User: Here are the two chains. The target is a HEAT repeat domain-containing protein from Chloroflexota, possibly just one domain of it: MLGCAGINGYMPDKRVIEYHLSRLHDRSPAARIKAIRELGLLGDPATLEPLQVIFKNDPDAEVRKAAQDAGRAIFLKQREQSSAS
The starting binder is a 64-residue minibinder: QNSDESKKEILEFIEVVAAAKSPEEMEKMRRHLKAVIGLGVLDLSEEEKEELIRELDEKVKAAQ

Predicted complex (target, then binder):
Amino acid sequence: MLGCAGINGYMPDKRVIEYHLSRLHDRSPAARIKAIRELGLLGDPATLEPLQVIFKNDPDAEVRKAAQDAGRAIFLKQREQSSAS
Amino acid sequence: QNSDESKKEILEFIEVVAAAKSPEEMEKMRRHLKAVIGLGVLDLSEEEKEELIRELDEKVKAAQ
């Protein structure tokens, strides 16, 4: 079950997050960007560190930009959740 | 470019980190915020990044 979370006692986003993290090593820049965007949508702060690594090291400028955009989305989500308290 | 708003957002989140429920949570949030700063998502200068990292570390130390 790809992308399913939270209904059978496992950590809701861990398997999905690990799947997309593994795709950050894909040879295709398009595949890396897709995985990065999915991580941004999931909004888990634990993925910020892998995204920073991509931003610093990925050879493709569009991939680096995608990592930055995902980090922004995750940070904004964190801000929103902490404000709502 | 107006970096004051970006700094305000980070400073506000530093307070969230300092208010974490446990030392373990605080440390995770500290690492996460440092990654946000390093991603350059808020268009900060290197001097501003260093300042905010110092503020974060000071607040975390004071909260422990």
């Amino acid at each position: 079950m790809l992308g399913c979370a939270g209904i059978n006692g496992y950590m809701p986003d861990k398997r999905v997050i690990e799947y997309h993290l593994s795709r950050l090593h894909d040879r295709s820049p398009a595949a890396r960007i897709k995985a990065i965007r999915e991580l941004g949508l999931l909004g888990d702060p634990a993925t910020l560190e892998p995204l920073q690594v991509i931003f610093k090291n990925d050879p493709d400028a569009e991939v680096r930009k995608a990592a930055q955009d995902a980090g922004r989305a995750i940070f904004l989500k964190q801000r929103e959740q902490s404000s709502a308290s | 470019q107006n970096s004051d708003e970006s700094k305000k957002e980070i400073l506000e989140f530093i307070e969230v980190v300092a208010a974490a429920k446990s030392p373990e949570e605080m440390e995770k949030m500290r690492r996460h915020l440092k990654a946000v700063i390093g991603l350059g998502v808020l268009d900060l200068s290197e001097e501003e990044k260093e300042e905010l990292i110092r503020e974060l570390d000071e607040k975390v130390k004071a909260a422990q």
Where do they meet?

Advisor: On the target's helices, along two stretches: P45 to F55, and A67 to S82. The binder covers them with two helices and a loop. In its first helix, E9, I10 and F13 lie against the target's F75, and E12 pairs with the target's R79. In its second helix, R31 forms a salt bridge with the target's E49, while H32, A35, V36 and L39 run along P45, A46, L48, E49, Q52 and F55. The loop, G40 to L42, reaches Q68, R72 and F75. All the binding effects we discuss come from a structure prediction model, not from laboratory tests.

User: The first round makes two swaps in binder helix 2, A35→N and L39→K. A35 sits against the target's L48, E49 and Q52. L39 rests on Q52 and F55, and its backbone hydrogen-bonds to Q68. What happens?

Advisor: The double variant is predicted to bind much more weakly, so the starting design remains the parent. The model finds no dependable placement for either new residue, so there are no new contacts to read. One likely problem is lysine's charge beside the ring of F55, but the pair doesn't show which swap does the harm.

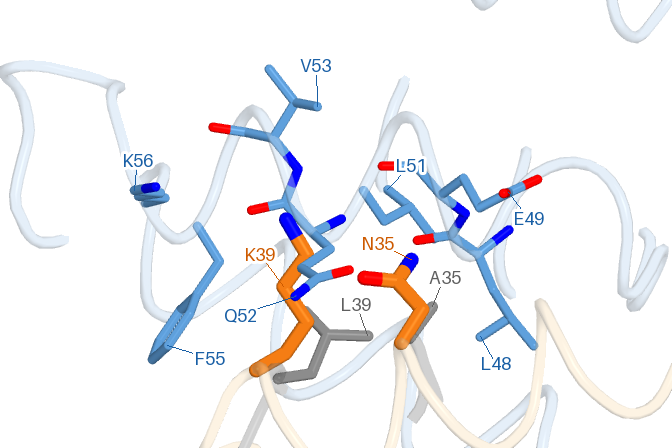
Close-up of L39→K and A35→N laid onto the earlier pose, with old side chains in gray, new ones in orange, and target residues including L48, E49, Q52 and F55 in blue. Only one of the repeated predictions is pictured each time, with dashes for its possible hydrogen bonds; a bond that most other predictions lack is treated as absent in the text.

User: Next, position 39 alone: L39→V. The side chain stays hydrophobic but gets smaller. Does it still serve against Q52 and F55?

Advisor: It's a far poorer predicted binder, and the parent stands. Again the model gives no reliable position for the new residue. Since this is a single swap, the loss belongs to it. Valine is probably too small to fill the space leucine occupies, so being hydrophobic isn't enough here.

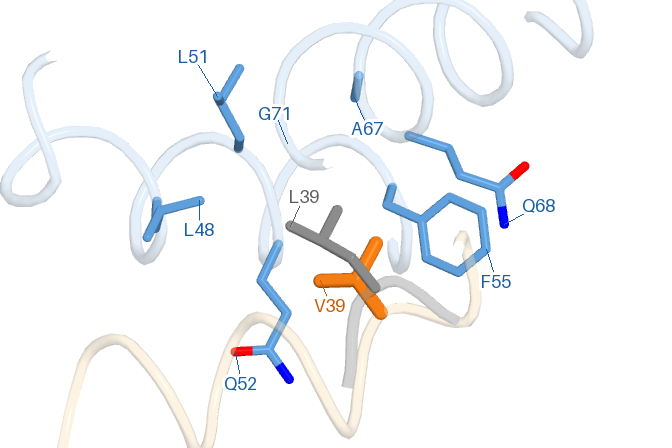
Close-up of L39→V laid onto the earlier pose, with L48, L51, Q52, F55, A67, Q68 and G71 of the target.

User: Now one swap in each helix: E9→L and H32→Q. E9 lies against the target's F75 and R79, and H32 against P45 and A46.

Advisor: This pair is predicted to improve binding, and both swaps carry forward into a new parent. L9 touches the same two residues, F75 and R79, while Q32 keeps P45 but lets go of A46. A plausible reason is that an uncharged, oily side chain suits the ring of F75 better than glutamate does. The two swaps came together, though, so neither can claim the gain.

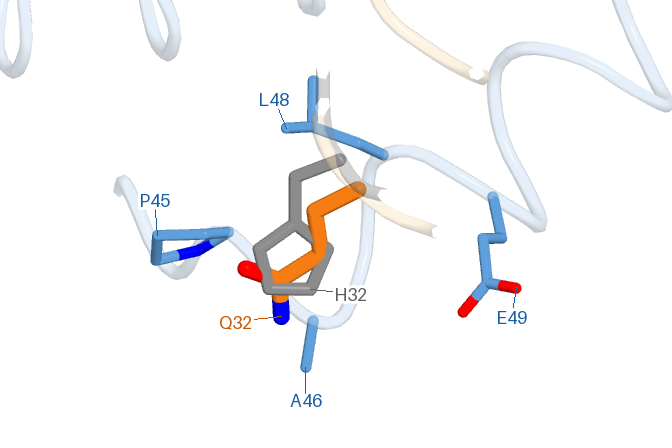
Close-up of H32→Q, with P45, A46, L48 and E49 of the target.

User: With L9 and Q32 in the parent, the next round tries L39→N and L42→H. L39 still covers Q52 and F55, with its backbone bonded to Q68, and L42 in the loop touches F75.

Advisor: Predicted binding drops sharply, and neither swap is kept. The model can't place the two new side chains with any assurance. Both swaps put polar groups where hydrophobic ones met the target's aromatic rings, which probably costs favorable contact. How much each contributes is unknown.

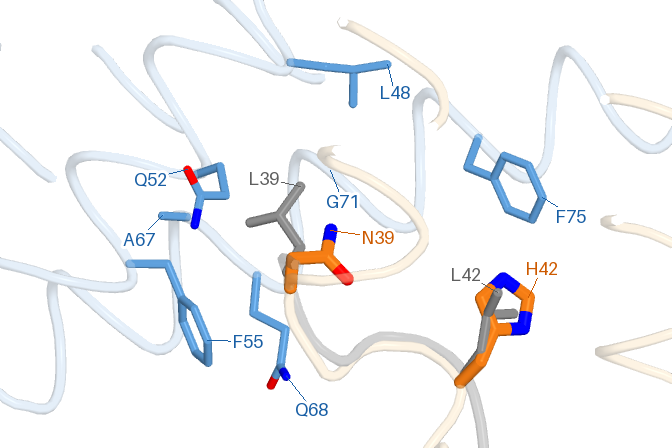
Close-up of L39→N and L42→H laid onto the earlier pose, with target residues including Q52, F55, Q68 and F75.

User: What about returning histidine to position 32 while adding a charge in the middle of helix 2: Q32→H with V36→E? Q32 touches P45, and V36 sits on L48 and F75.

Advisor: The model expects much weaker binding, so Q32 and V36 stay. It offers no trustworthy pose for either replacement. Glutamate's negative charge is a likely misfit beside L48 and F75, both hydrophobic, but histidine changed at the same time and may share the blame.

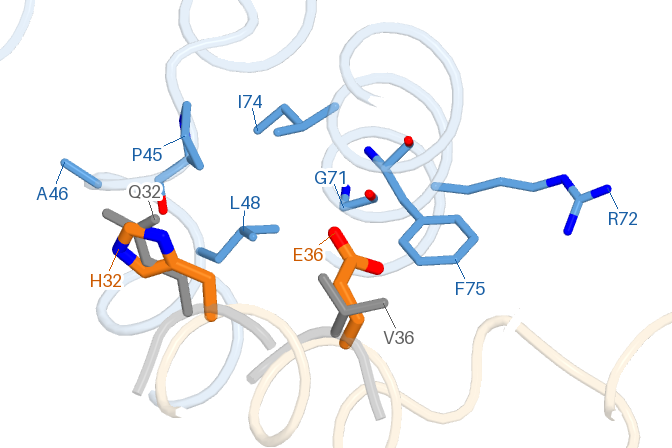
Close-up of V36→E and Q32→H, with target residues including P45, A46, L48, R72 and F75.

User: G38, near the end of helix 2, has only slight contact with the target's Q52 and F55. The next round is G38→L on its own.

Advisor: That is a better predicted binder, and L38 joins the parent. The leucine now rests firmly against Q52. Glycine has no side chain to offer, so the gain probably comes from the added contact surface, though a leucine may also steady the helix.

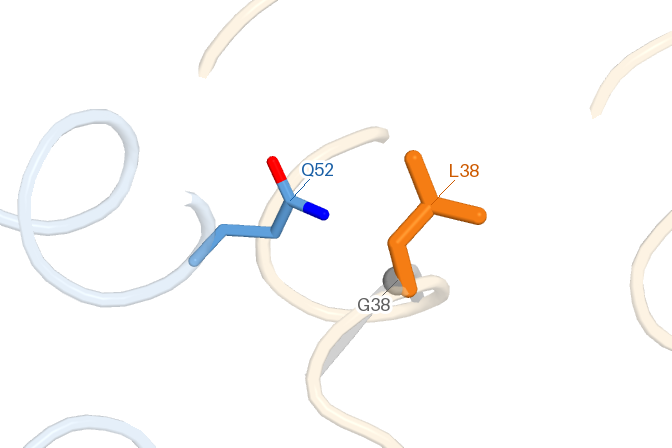
Close-up of G38→L, with Q52 of the target.

User: Next come F13→M in helix 1 and G40→F in the loop. F13 lies on F75 and R79 in the current parent, and G40's backbone hydrogen-bonds to Q68.

Advisor: Together they are predicted to impair binding severely, and the parent is unchanged. Neither new residue gets a placement worth reading. A large ring at position 40, where there was no side chain at all, may not fit so close to the target. That remains a guess, because F13 was altered too.

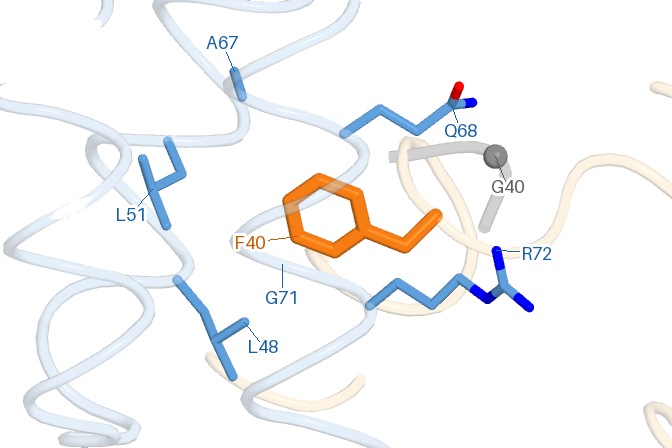
Close-up of G40→F laid onto the earlier pose, with L48, L51, A67, Q68, G71 and R72 of the target.

User: Position 39 again, now with an aromatic residue: L39→Y, alone. The leucine still touches Q52 and F55.

Advisor: The tyrosine variant is predicted to bind far more weakly than the parent, which keeps its leucine. There's no settled pose to describe. Tyrosine is bulkier than leucine and carries a polar hydroxyl, and either feature could make it a poor fit in this spot.

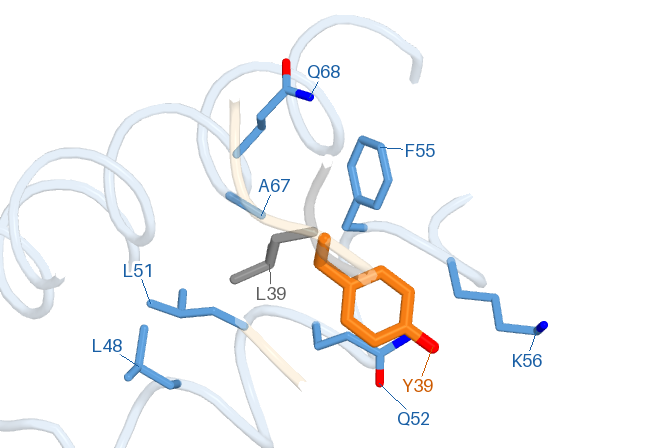
Close-up of L39→Y laid onto the earlier pose, with target residues including L48, L51, Q52, F55 and Q68.

User: Then a gentler-looking change in helix 1: F13→Y, which keeps the ring and adds a hydroxyl. F13 sits on F75 and R79.

Advisor: It comes out as a poorer predicted binder, though not drastically so, and F13 is retained. Y13 touches Q78 and loses both F75 and R79. The extra hydroxyl makes the ring more polar, which may explain why it no longer sits against F75.

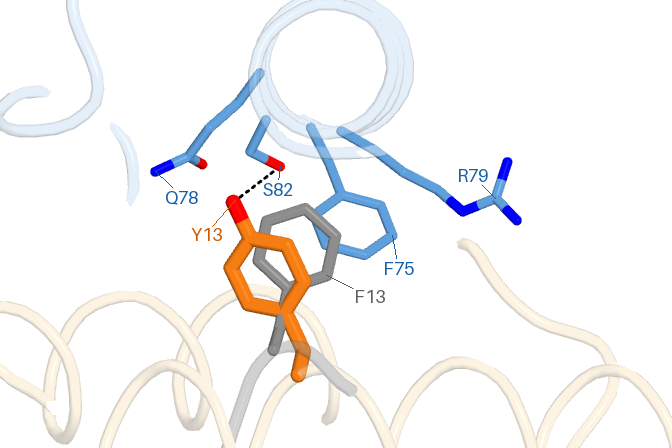
Close-up of F13→Y, with F75, Q78, R79 and S82 of the target.

User: Now the far end of the chain: Q64→N. Q64 is the binder's final residue and has no lasting contact with the target.

Advisor: Predicted binding is essentially unchanged, and the parent keeps Q64. N64 has no steady contact with the target either. A small polar-for-polar change this far from the interface would be expected to matter little.

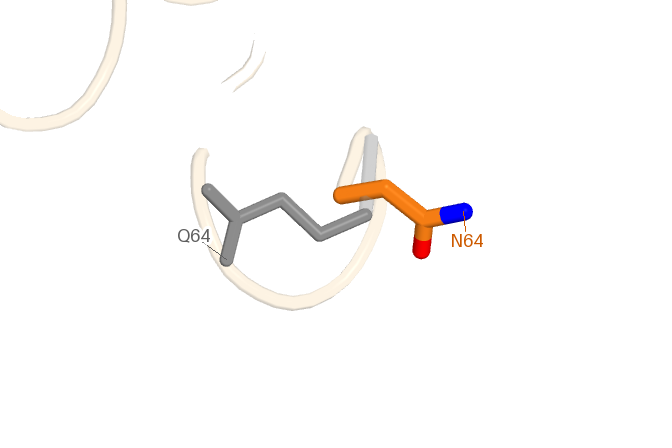
Close-up of Q64→N, with no target residue near enough to be drawn.

User: Next, V36→G in helix 2 with V41→I in the loop. V36 covers L48 and F75, and V41 touches Q68 and R72.

Advisor: This pair is predicted to bind more weakly, so both valines stay. G36 keeps only a faint touch on F75. I41 does reach G71, R72 and F75, with a backbone hydrogen bond to R72, but it leaves Q68. Nearby, Q32 gains A46 and L33 gains F75, while L9 loses F75. Removing the side chain at 36 is the likelier cost, but the effect of isoleucine at 41 can't be separated from it.

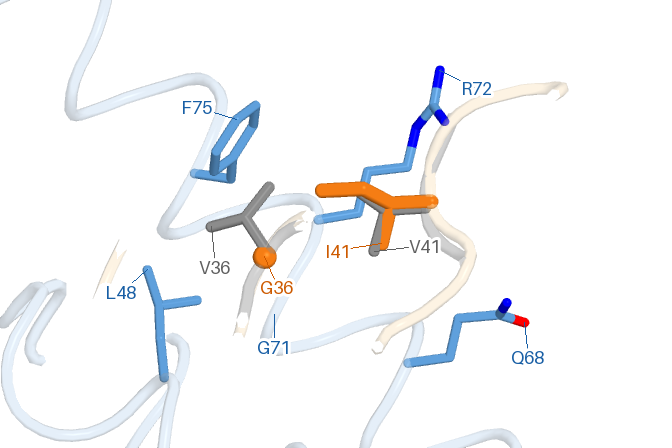
Close-up of V41→I and V36→G, with L48, Q68, G71, R72 and F75 of the target.

User: The following round enlarges position 9 and revisits 32: L9→F and Q32→H. L9 touches F75 and R79, and Q32 touches P45.

Advisor: The result is a much poorer predicted binder, and neither swap is adopted. Yet the contacts look respectable: F9 still meets F75 and R79, and H32 touches P45 and A46 while its side chain hydrogen-bonds to the backbone of P45. The one visible loss is F13's contact with R79. That seems too little to explain such a large drop, so the cause stays open.

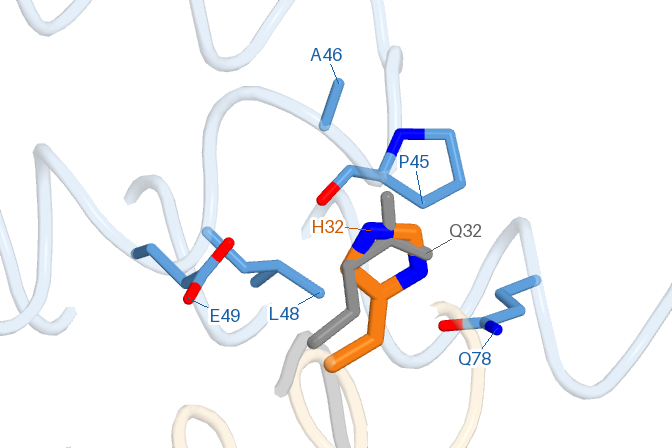
Close-up of Q32→H, with P45, A46, L48, E49 and Q78 of the target.

User: What if 32 becomes hydrophobic and 35 a little larger: Q32→V and A35→T? A35 lies against L48, E49 and Q52.

Advisor: Binding is predicted to suffer badly, and the parent holds. V32 touches P45 and adds L48. T35 keeps L48 and E49 but loses Q52. L33 picks up F75, while R31 no longer lies against E49. The bulkier threonine may disturb its surroundings, but the pair leaves that unproven.

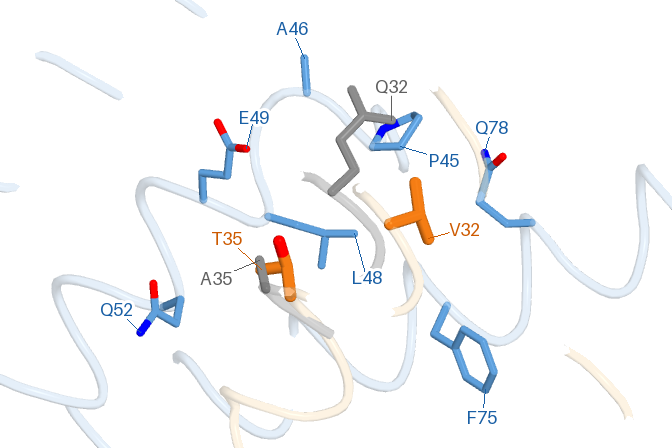
Close-up of A35→T and Q32→V, with target residues including P45, L48, E49, Q52 and F75.

User: One more residue at 39: L39→M, by itself. Methionine is also hydrophobic, but longer and more flexible.

Advisor: This one ranks about level with the parent, so leucine is kept. M39 touches L48, L51, Q52, F55 and G71, its backbone still bonds to Q68, and V41 gains G71. Methionine probably works because it is unbranched, oily and close to leucine in size. The longer list of contacts brings no predicted gain.

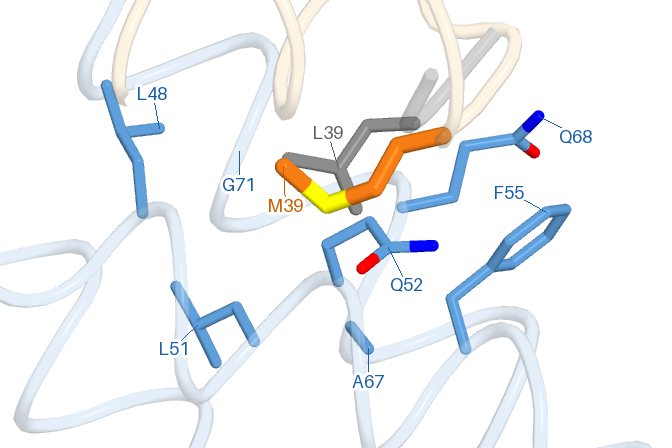
Close-up of L39→M, with L48, L51, Q52, F55, A67, Q68 and G71 of the target.

User: Threonine at 35 again, this time with a reshaped neighbor: A35→T and L38→I. L38 rests on Q52.

Advisor: The pair is predicted to bind much more weakly, and A35 and L38 remain. T35 touches L48 and hydrogen-bonds to Q52, but loses E49. I38 still covers Q52, and Q32 adds L48. As in the earlier threonine round, R31 loses its contact with E49. Crowding from threonine could be involved, though each time another swap came with it.

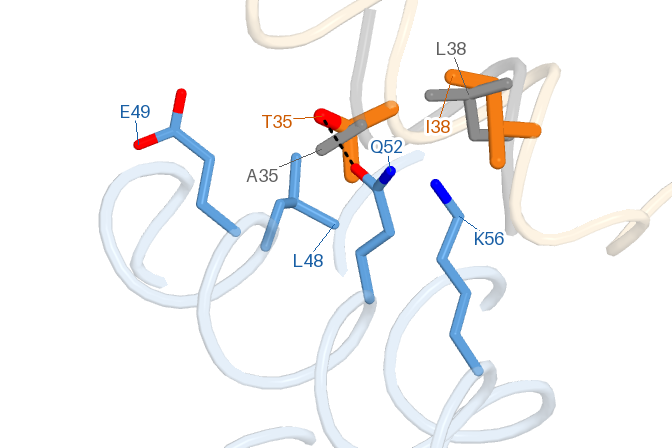
Close-up of A35→T and L38→I, with L48, E49, Q52 and K56 of the target.

User: Now R31 itself: R31→K, together with Q32→M. R31 lies against E49 and forms a salt bridge with it, and Q32 touches P45.

Advisor: Predicted binding falls steeply, and the parent keeps both residues. K31 still touches E49, but the salt bridge is gone, even though lysine carries the same positive charge. M32 touches P45 and L48. Losing the salt bridge is a reasonable suspect, with methionine's share unknown.

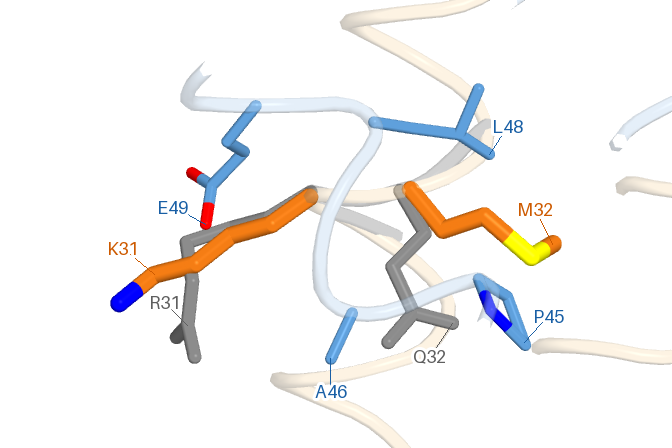
Close-up of Q32→M and R31→K, with P45, A46, L48 and E49 of the target.

User: Next, N2→S and L9→V. N2 has no steady contact with the target, and L9 touches F75 and R79.

Advisor: The pair is predicted to bind more tightly, and both swaps enter the parent. S2 still touches nothing lasting, and V9 meets the same F75 and R79 that leucine did. The contacts therefore don't explain the gain, and the two swaps were never tested apart.

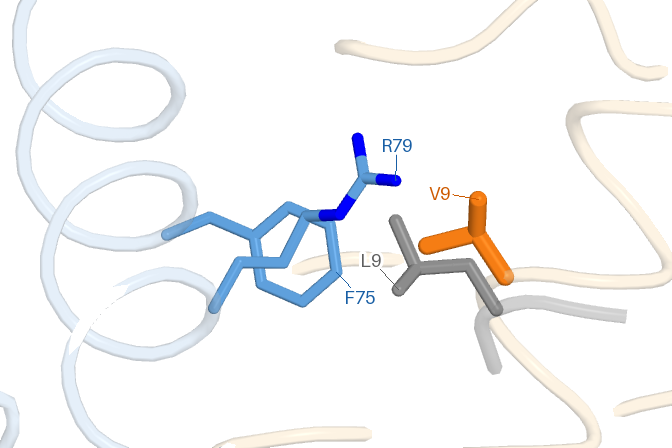
Close-up of L9→V, with F75 and R79 of the target.

User: So which design comes out on top?

Advisor: That latest parent, which carries N2→S, E9→V, H32→Q and G38→L relative to the start. It is predicted to bind far more tightly than the starting design: QSSDESKKVILEFIEVVAAAKSPEEMEKMRRQLKAVILLGVLDLSEEEKEELIRELDEKVKAAQ

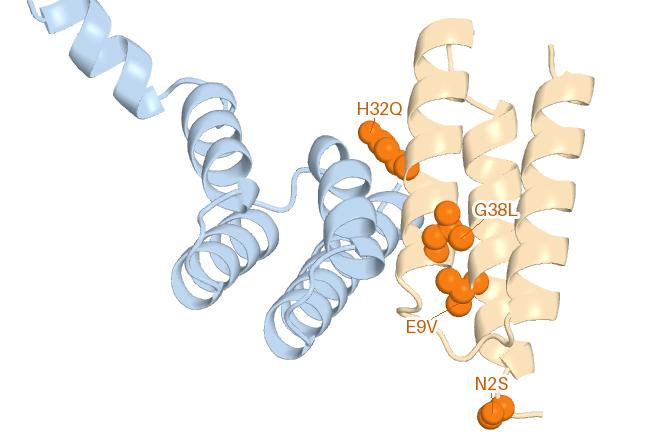
The whole final complex, with the target in pale blue, the binder in pale orange, and the side chains that differ from the start as orange spheres.

User: What does this target want from a binder?

Advisor: The predictions favor a hydrophobic core with one well-placed charge pair. Position 39 is the clearest case: leucine or methionine suits the spot by Q52 and F55, while valine and tyrosine each fail alone, and lysine and asparagine fail in pairs. At 13, keep phenylalanine against F75 and R79, since even tyrosine costs something. At 36, valine suits L48 and F75; glycine and glutamate both appear in losing pairs. At 38, leucine over Q52 beats glycine.

Other lessons are less certain because the swaps came together. Position 9, facing F75 and R79, seems to prefer a modest aliphatic residue: leucine and then valine arrived in winning pairs, phenylalanine in a losing one. Glutamine at 32 looks safest beside P45, as histidine, valine and methionine all sat in losing pairs. Small alanine at 35 and arginine at 31, paired with E49, also seem worth keeping. In the loop, the evidence leans toward leaving G40 without a side chain and L42 hydrophobic.

Avoid putting charge or extra polarity against L48, F55 and F75, and don't judge a variant by counting its contacts: several kept or gained them and were still predicted to bind worse.